# Nanobody substitutions against a Staphylococcus caprae ketopantoate reductase family protein

Target sequence: MQKALSPIGGISISENLPGTKWAKLIINSAFSGMSAATGGTYGDVVDNDTGAKAALYAINEVINVGKSAGIEFVSLSVLDYKYFEEITNVEKQIDEMREMIKHSRSLEASMLQDLQKQRPTEIDYINGIVTKLGKENNVNTPVNDLIVEIVSDAQNQKTVPDFNESIEKFKSVVE

Starting nanobody, numbered sequentially like the target: QVQLVESGGGLVQPGRSLRLSCAASGYTISDLSIAWYRQAPGKQRELVASIWDDFGIVYADSVKGRFTISRDNGKNTVYLQMNSLKPEDTAVYYCNVEGTDYWGQGTQVTVSS

The two are predicted to dock like this:
């Protein structure tokens, strides 16, 4: 295969499947994770001020962990990771995040559907990858940590998180 | 190693339709963002459409309403349905795993009256 787009850094783009998978992990951790952790749709999450901040901070945590692990992130047509590399204007960055998911607002994450059906979720392979690698590289992931805690507890107890109850928990990690 | 093979190009008159296929092997496309690009002679390669699993279908403004991207995970294949073709759509069409250097070899689409 031949190089077609600009190379980034010292890694050939043709070898950078990890960067592509981690770009997808940004969205899965933030939106699928928050949907499962709150019991809400993607729209329910981003329309709540605390939920939106949590999702934004979860995005940033994934980027920071990936960089600490040597991941060369790539931009996708739906997601330019560079816009979320630093949290500089929360309200504007939340607006950009809402625009990104505008066509998926009614979507319930597959992990939320798993909880509703009392099935095991993929929490350990989505948010759990981020928290584990963050710990190994000394990168704090407080929002992703809480997502893992809530979803794992719900999975073990065969329950579905309550939106308002979960949102109250997330306030402690977005203030 | 991901390999992509495009097919379905050809010579057609304006207003007609073509369906391009991008068959992938070596990896399951459900985990990937797949895009169609095109390159006309003397011009830069440009995005036509992309498809992502959860909420990502993107179209270039020039093709909105005329082209539809879709995928069949069972065949590990992405499609581009091109309706109401115009001479300006003449190009080599490539599929790509977004963010990587995995490209097909391209398929020629020529729209000529």
């Amino acid at each position: 295969m031949q190089k077609a787009l600009s190379p980034i850094g010292g890694i050939s783009i043709s070898e950078n499947l990890p960067g592509t998978k981690w770009a997808k992990l940004i969205i899965n951790s933030a939106f699928s994770g928050m949907s499962a952790a709150t019991g809400g749709t993607y729209g329910d999450v981003v329309d709540n001020d605390t939920g939106a901040k949590a999702a934004l901070y979860a995005i940033n945590e994934v980027i920071n962990v990936g960089k600490s692990a040597g991941i060369e992130f790539v931009s996708l047509s739906v997601l330019d990771y560079k816009y979320f590399e630093e949290i500089t204007n929360v309200e504007k960055q939340i607006d950009e995040m809402r625009e990104m998911i505008k066509h998926s607002r009614s979507l319930e994450a597959s992990m939320l559907q798993d909880l509703q059906k009392q099935r095991p979720t993929e929490i350990d392979y989505i948010n759990g990858i981020v928290t584990k690698l963050g710990k190994e590289n000394n990168v704090n992931t407080p929002v992703n940590d809480l997502i893992v805690e809530i979803v794992s507890d719900a999975q073990n107890q065969k329950t579905v998180p309550d939106f308002n109850e979960s949102i109250e928990k997330f306030k402690s990690v977005v203030e | 190693q991901v390999q992509l093979v495009e097919s379905g190009g050809g010579l057609v008159q304006p207003g007609r339709s073509l369906r391009l296929s991008c068959a992938a092997s070596g990896y399951t496309i459900s985990d990937l963002s797949i895009a169609w690009y095109r390159q006309a002679p003397g011009k830069q390669r440009e995005l036509v459409a992309s498809i992502w699993d959860d909420f990502g279908i993107v179209y270039a403004d020039s093709v909105k309403g005329r082209f539809t991207i879709s995928r069949d995970n069972g065949k590990n294949t992405v499609y581009l349905q091109m309706n109401s073709l115009k001479p300006e759509d003449t190009a080599v069409y490539y599929c790509n795993v977004e963010g990587t250097d995995y490209w097909g070899q391209g398929t020629q689409v020529t729209v000529s009256s």

All structures and binding effects here come from computation rather than measurement.

## Step 1: G56P

Suppose G56P were present. Would this nanobody bind the target more poorly?

Prediction: No, about as well as before. In CDR2, glycine grazes target V78, whereas proline rests against target S104. Binder D54 gains hydrogen bonds to target Y42 and S110, but binder F55 and V58 lose packing, so the changes may cancel. The starting design remains the parent sequence, the best so far and the basis for each comparison.

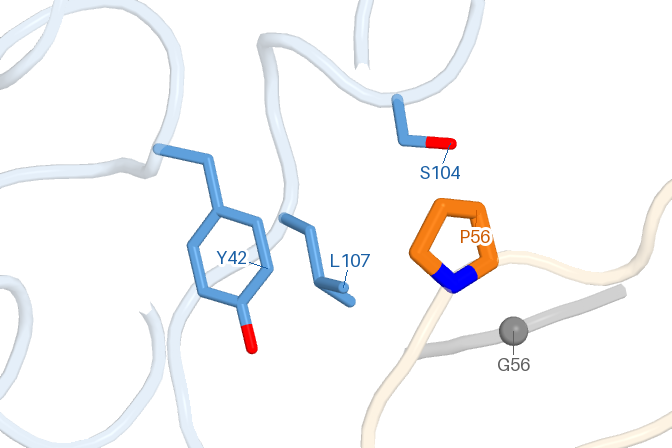
G56P near target Y42, S104 and L107, with the old binder laid onto the new pose (old side chain gray, new orange, target residues blue). Only one of the repeated predictions is pictured each time, with dashes for its possible hydrogen bonds; the text goes by what most predictions agree on, which may be fewer bonds.

## Step 2: G99V

Should G99V be considered a gain-of-binding variant?

Prediction: No, it loses binding. This CDR3 glycine lightly touches target T20 and V74, and the valine variant cannot be placed reliably. A branched side chain may crowd the site or restrict the loop. G99 stays.

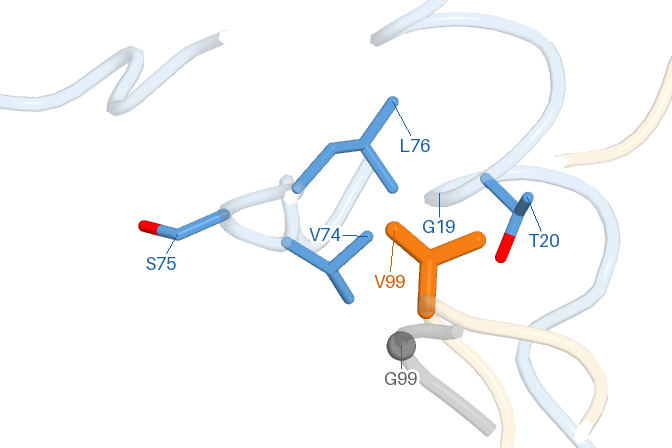
G99V laid onto the parent's pose, near target T20, V74, S75 and L76.

## Step 3: L32I

Is L32I worth synthesizing if my goal is tighter binding?

Prediction: Probably not; binding looks unchanged. Leucine in CDR1 only brushes target L17, and isoleucine brushes L17 and T20. Neither isomer packs firmly, and L32 stays.

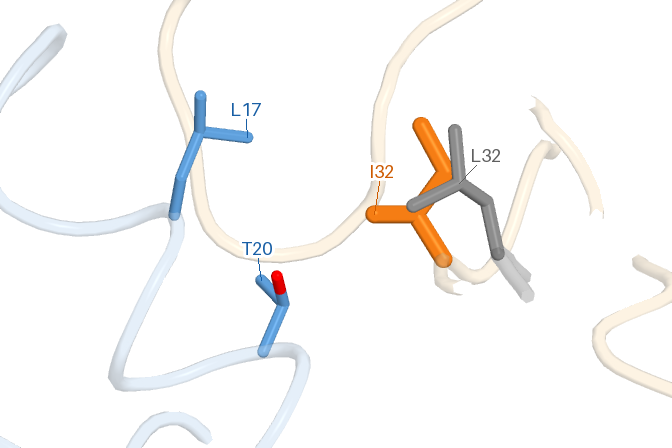
L32I beside target L17 and T20.

## Step 4: Y102L

Would Y102L make the nanobody a poorer binder?

Prediction: No, about as good as before. The CDR3 tyrosine packs against target S14 and L17 and hydrogen-bonds to the S14 backbone, while leucine merely skims target I11 and I13. The nanobody shifts, losing hydrogen bonds to target T20, K21 and K24, as binder W52 gains contact with target A23. These contacts do not explain the tie. Y102 stays.

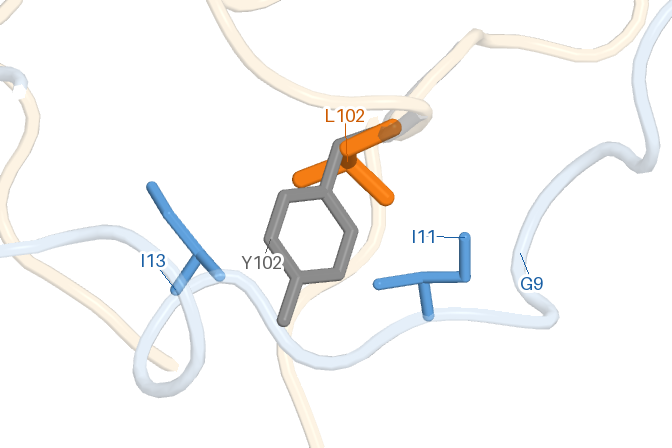
Y102L near target I11 and I13, with the old binder laid onto the new pose.

## Step 5: T100L

Does T100L count as a gain-of-binding variant?

Prediction: No, binding is neutral. Threonine in CDR3 lies loosely against target N16, L17 and T20. Leucine finds a hydrophobic partner, target I13, but the pose moves and binder E98 loses its backbone hydrogen bond to target T20, plausibly an even trade. T100 stays.

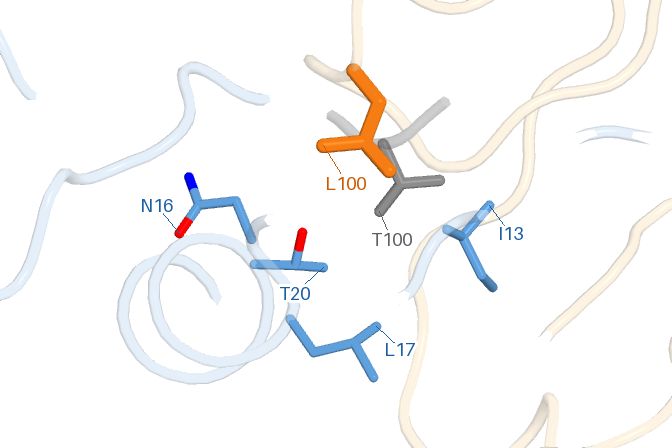
T100L with target I13, N16, L17 and T20.

## Step 6: Y27E/S33V/G56P

Is Y27E/S33V/G56P worth making for tighter binding?

Prediction: Yes, likely worth it. In CDR1, glutamate replaces tyrosine's hydrogen bond to target K21 with a salt bridge and packs against target L17. Binder position 33 moves from target L76 to K24, and P56 meets target S104. Binder D53 also forms a salt bridge with target K24.

Acids complement these lysines, which may explain the gain. G56P alone was neutral, but neither CDR1 substitution is isolated, so the credit is shared. This variant becomes the parent sequence.

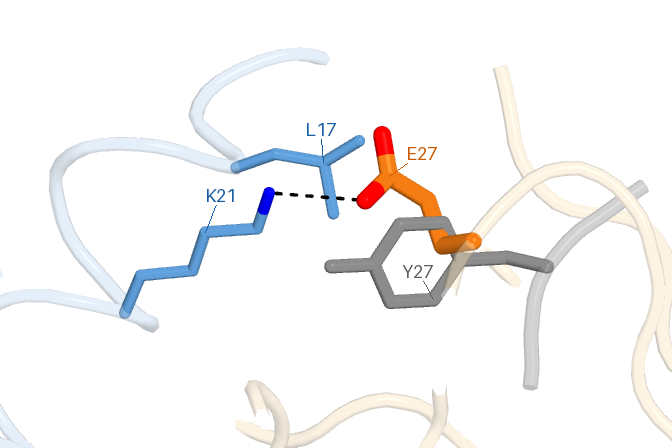
Y27E beside target L17 and K21.

## Step 7: V33F

Suppose V33F were present. Would binding be poorer?

Prediction: Yes, poorer. Valine packs against target K24, whereas phenylalanine reaches target L76 and V78. Binder W52 loses its own contact with V78, suggesting that the rings compete for one hydrophobic patch. V33 stays.

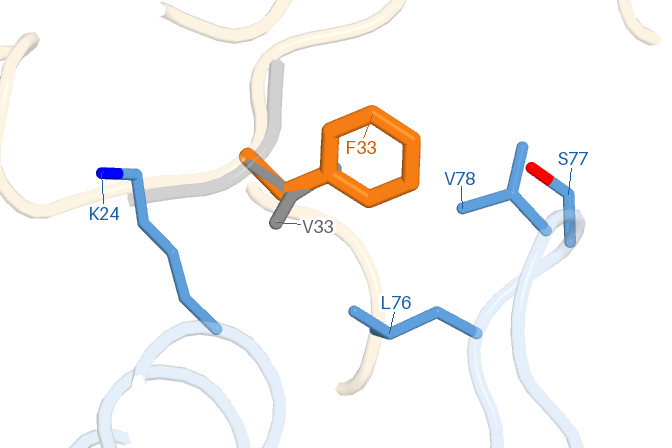
V33F with target K24, L76, S77 and V78.

## Step 8: W52F/E98A/G99F

Should W52F/E98A/G99F be considered a gain-of-binding variant?

Prediction: No, it loses a great deal of binding. No reliable pose emerges. In the parent sequence, W52 covers target K24, I27, L76 and V78, and the E98 side chain hydrogen-bonds to target S77. Alanine cannot make those bonds, and phenylalanine adds bulk at binder position 99, but their effects cannot be separated. The variant is dropped.

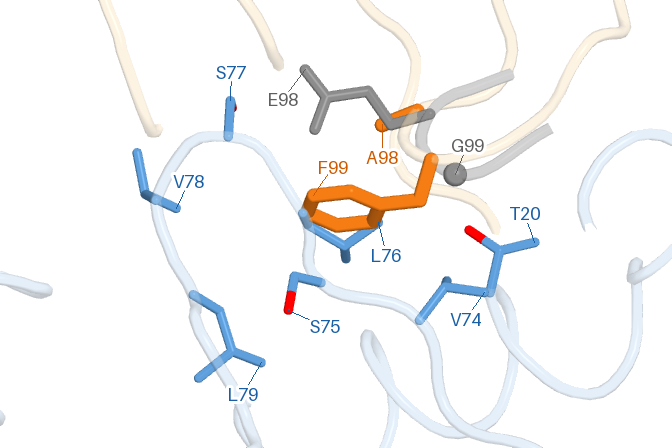
G99F and E98A laid onto the parent's pose, near target T20 and V74 through L79.

## Step 9: I57T

Is I57T worth synthesizing to tighten binding?

Prediction: Yes, likely worth it. Neither residue at this CDR2 position keeps steady contact with the target. However, binder D54 gains packing against target S32 and a backbone hydrogen bond to target Y42, while binder W52 leaves target K24. The benefit is presumably indirect, through the loop's shape. I57T joins the parent sequence.

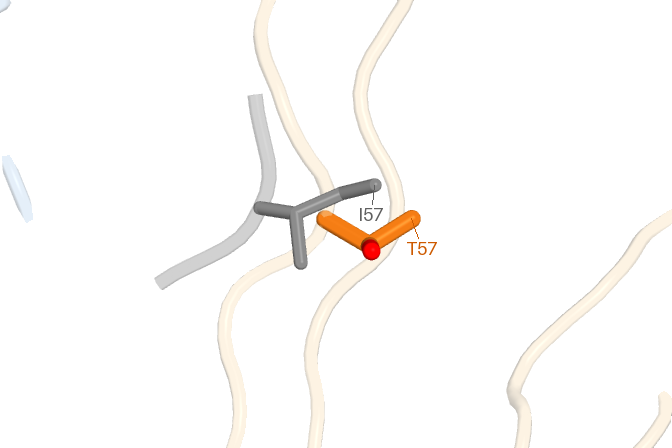
I57T, with no target residue close enough to draw.

## Step 10: V58I

With V58I, would the nanobody become a poorer binder?

Prediction: No, about as good as before. The longer CDR2 side chain turns a glancing contact with target V78 into packing, but binder F55 loses target I27. One hydrophobic contact seems to replace another, and V58 stays.

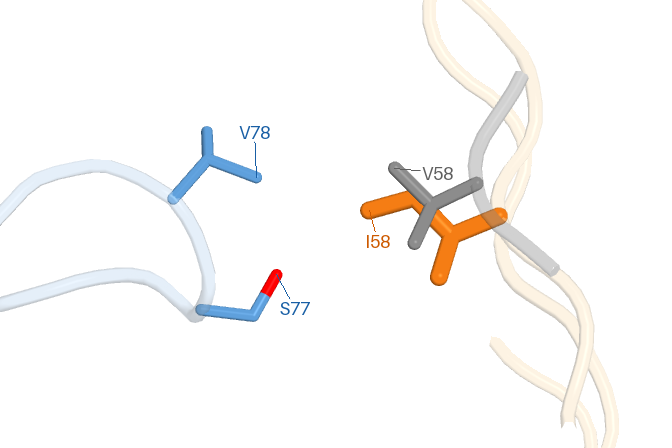
V58I beside target S77 and V78.

## Step 11: D53E

Is D53E a gain-of-binding variant?

Prediction: No, it loses binding. The CDR2 aspartate forms a salt bridge with target K24, while glutamate only grazes target K24, N28 and S110. The charge is the same, so the extra methylene probably misplaces the carboxylate. Added packing by binder W52 and Y102 apparently fails to compensate. D53 stays.

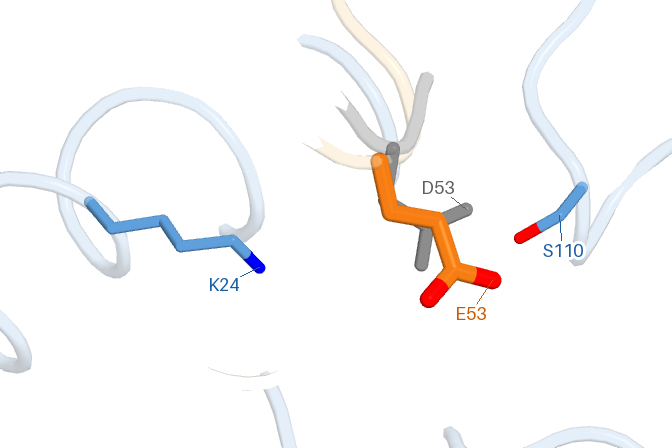
D53E between target K24 and S110.

## Step 12: D53E/G99F/T100D

Would D53E/G99F/T100D be worth synthesizing for tighter binding?

Prediction: No, it probably binds far worse. The complex cannot be modelled with confidence. D53E was already unfavorable alone, G99F enlarges a glycine near target V74 through L76, and T100D puts a charge where threonine packs against target L17 and T20. Any of them could contribute, and none is kept.

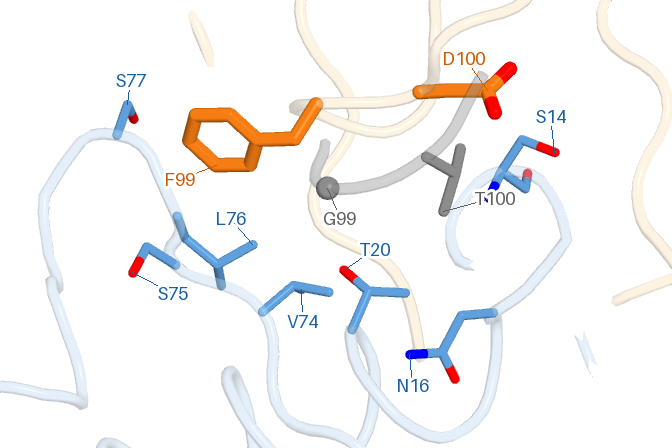
G99F and T100D laid onto the parent's pose, near target S14, N16, T20 and V74 through S77.

## Step 13: W52G

Suppose W52G were present. Would this nanobody become a poorer binder?

Prediction: No, a far better one. The CDR2 tryptophan packs against target I27, L76 and V78, while glycine scarcely reaches target K24. Yet the backbone of binder D53 now hydrogen-bonds to target K24 and N28, and that of D54 to N28. Binder P56 leaves target S104, and binder F55 now covers the patch that tryptophan occupied.

Removing the ring probably lets the loop settle against the target helix, and glycine's flexibility may help. W52G joins the parent sequence.

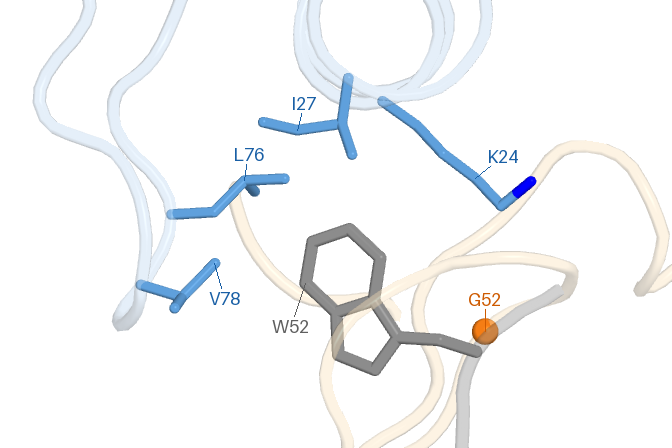
W52G with target K24, I27, L76 and V78.

## Step 14: F55I/G99F/T100D

Should F55I/G99F/T100D be considered a gain-of-binding variant?

Prediction: No, it loses much binding. At binder position 55, isoleucine keeps target K24 and I27 but gives up L76 and V78. F99 packs along target S75 through S77, and D100 trades target T20 for packing and a hydrogen bond at S14.

The nanobody shifts, gaining framework contacts with target I11 through I13 but losing the backbone hydrogen bonds from binder D54 to target N28 and binder E98 to target T20. Those anchors may matter more, though no single substitution can be blamed. The parent sequence stands.

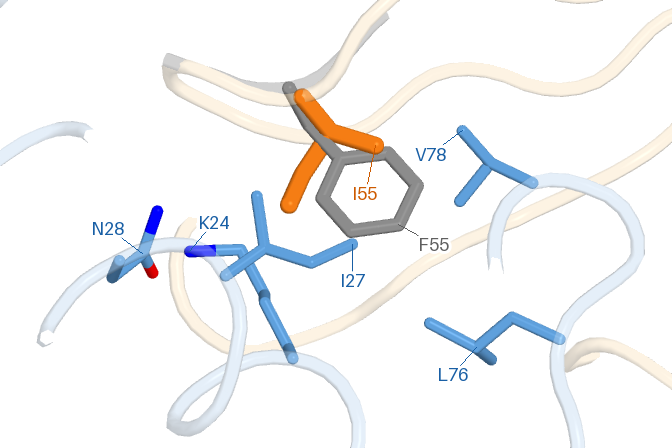
F55I with target K24, I27, N28, L76 and V78.

## Step 15: Y102F

If I want tighter binding, is Y102F worth making?

Prediction: Probably not; binding looks unchanged. Tyrosine packs against target L17, and phenylalanine adds target S14 and E15. Together with Y102L, this suggests a tolerant position whose hydroxyl is dispensable. Y102 stays.

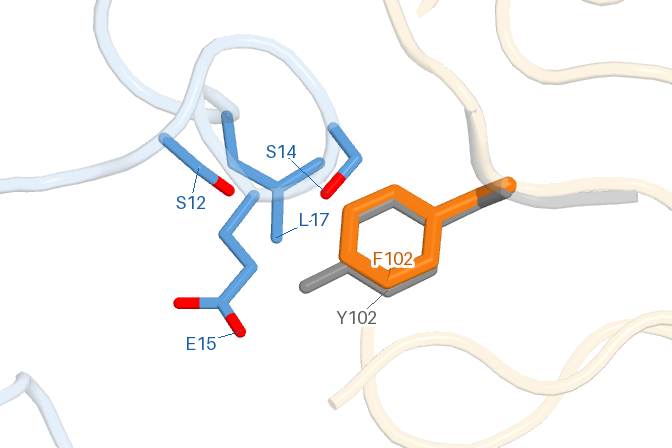
Y102F beside target S12, S14, E15 and L17.

## Step 16: G99L

Would G99L leave the nanobody a poorer binder?

Prediction: Yes, a much poorer one. Leucine packs against target V74, S75 and L76, which glycine only skims, but binder E98 loses its hydrogen bonds to the side chain and backbone of target S77. Bulk here seems to disturb the neighboring polar anchor, consistent with the losses for every valine or phenylalanine variant at this position. G99 stays.

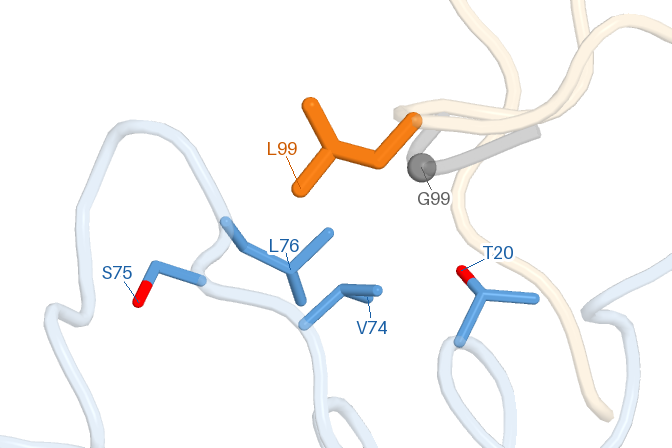
G99L with target T20, V74, S75 and L76.

## Step 17: D31N/L32P/Y102M

Does D31N/L32P/Y102M qualify as a gain-of-binding variant?

Prediction: No, it loses binding heavily. Binder D31 and L32 both pack against target K21. Their replacements turn toward target K24, N31 with a backbone hydrogen bond and P32 only faintly. Binder position 102 leaves target L17 and grazes S12 and I13.

The shifted pose gains contacts at target S77 and S104 but breaks binder E27's salt bridge to K21 and binder D53's backbone bond to K24. Lost charge or a proline-distorted CDR1 could be responsible, but neither is tested alone. The variant is dropped.

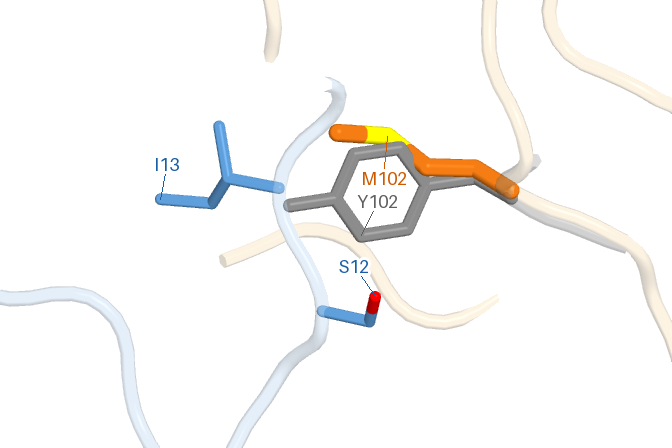
Y102M near target S12 and I13, with the old binder laid onto the new pose.

## Step 18: D54I/E98T/D101N

Is D54I/E98T/D101N worth synthesizing if my goal is tighter binding?

Prediction: No, it probably binds far worse. No dependable pose is found. Binder D54 hydrogen-bonds to target N28, Y42 and S110, E98 to target T20 and S77, and D101 packs against target S14. Isoleucine has no polar side chain, threonine has less reach than glutamate, and all three substitutions remove negative charge. Their individual costs are unknown, and the parent sequence stands.

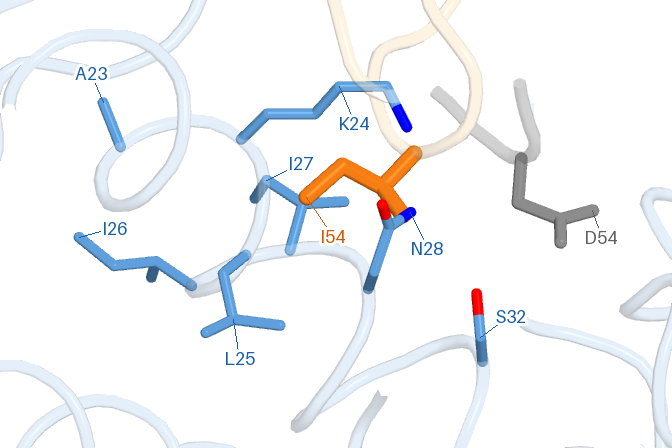
D54I laid onto the parent's pose, near target A23 through N28 and S32.

## The resulting design

The best design carries Y27E/S33V/W52G/G56P/I57T. It is predicted to bind far better than the starting nanobody, with a confidently modelled interface.

Final sequence: QVQLVESGGGLVQPGRSLRLSCAASGETISDLVIAWYRQAPGKQRELVASIGDDFPTVYADSVKGRFTISRDNGKNTVYLQMNSLKPEDTAVYYCNVEGTDYWGQGTQVTVSS

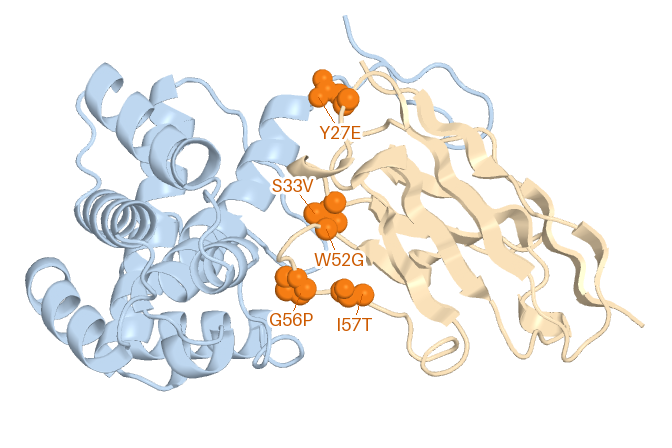
The whole final complex, with the target pale blue, the binder pale orange and side chains that differ from the start as orange spheres.

## What this target wants from a binder

The predictions favor a CDR1 that surrounds target K21 and K24, with an acid at binder position 27 and a compact valine at 33. In CDR2, they favor glycine at 52 and threonine at 57, with the backbone of aspartates 53 and 54 bonded to target K24, N28 and Y42. Binder D54 also hydrogen-bonds to target S110, and aromatic F55 covers target I27, L76 and V78. In CDR3, they favor a glutamate at 98 that reaches target S77, followed by glycine.

Binder positions 32, 58, 100 and 102 tolerate the single hydrophobic swaps tried, without predicted gain. The predictions argue against bulk at 33, 52 or 99, a longer acid at 53, and extra packing that costs the hydrogen bonds anchoring the loops.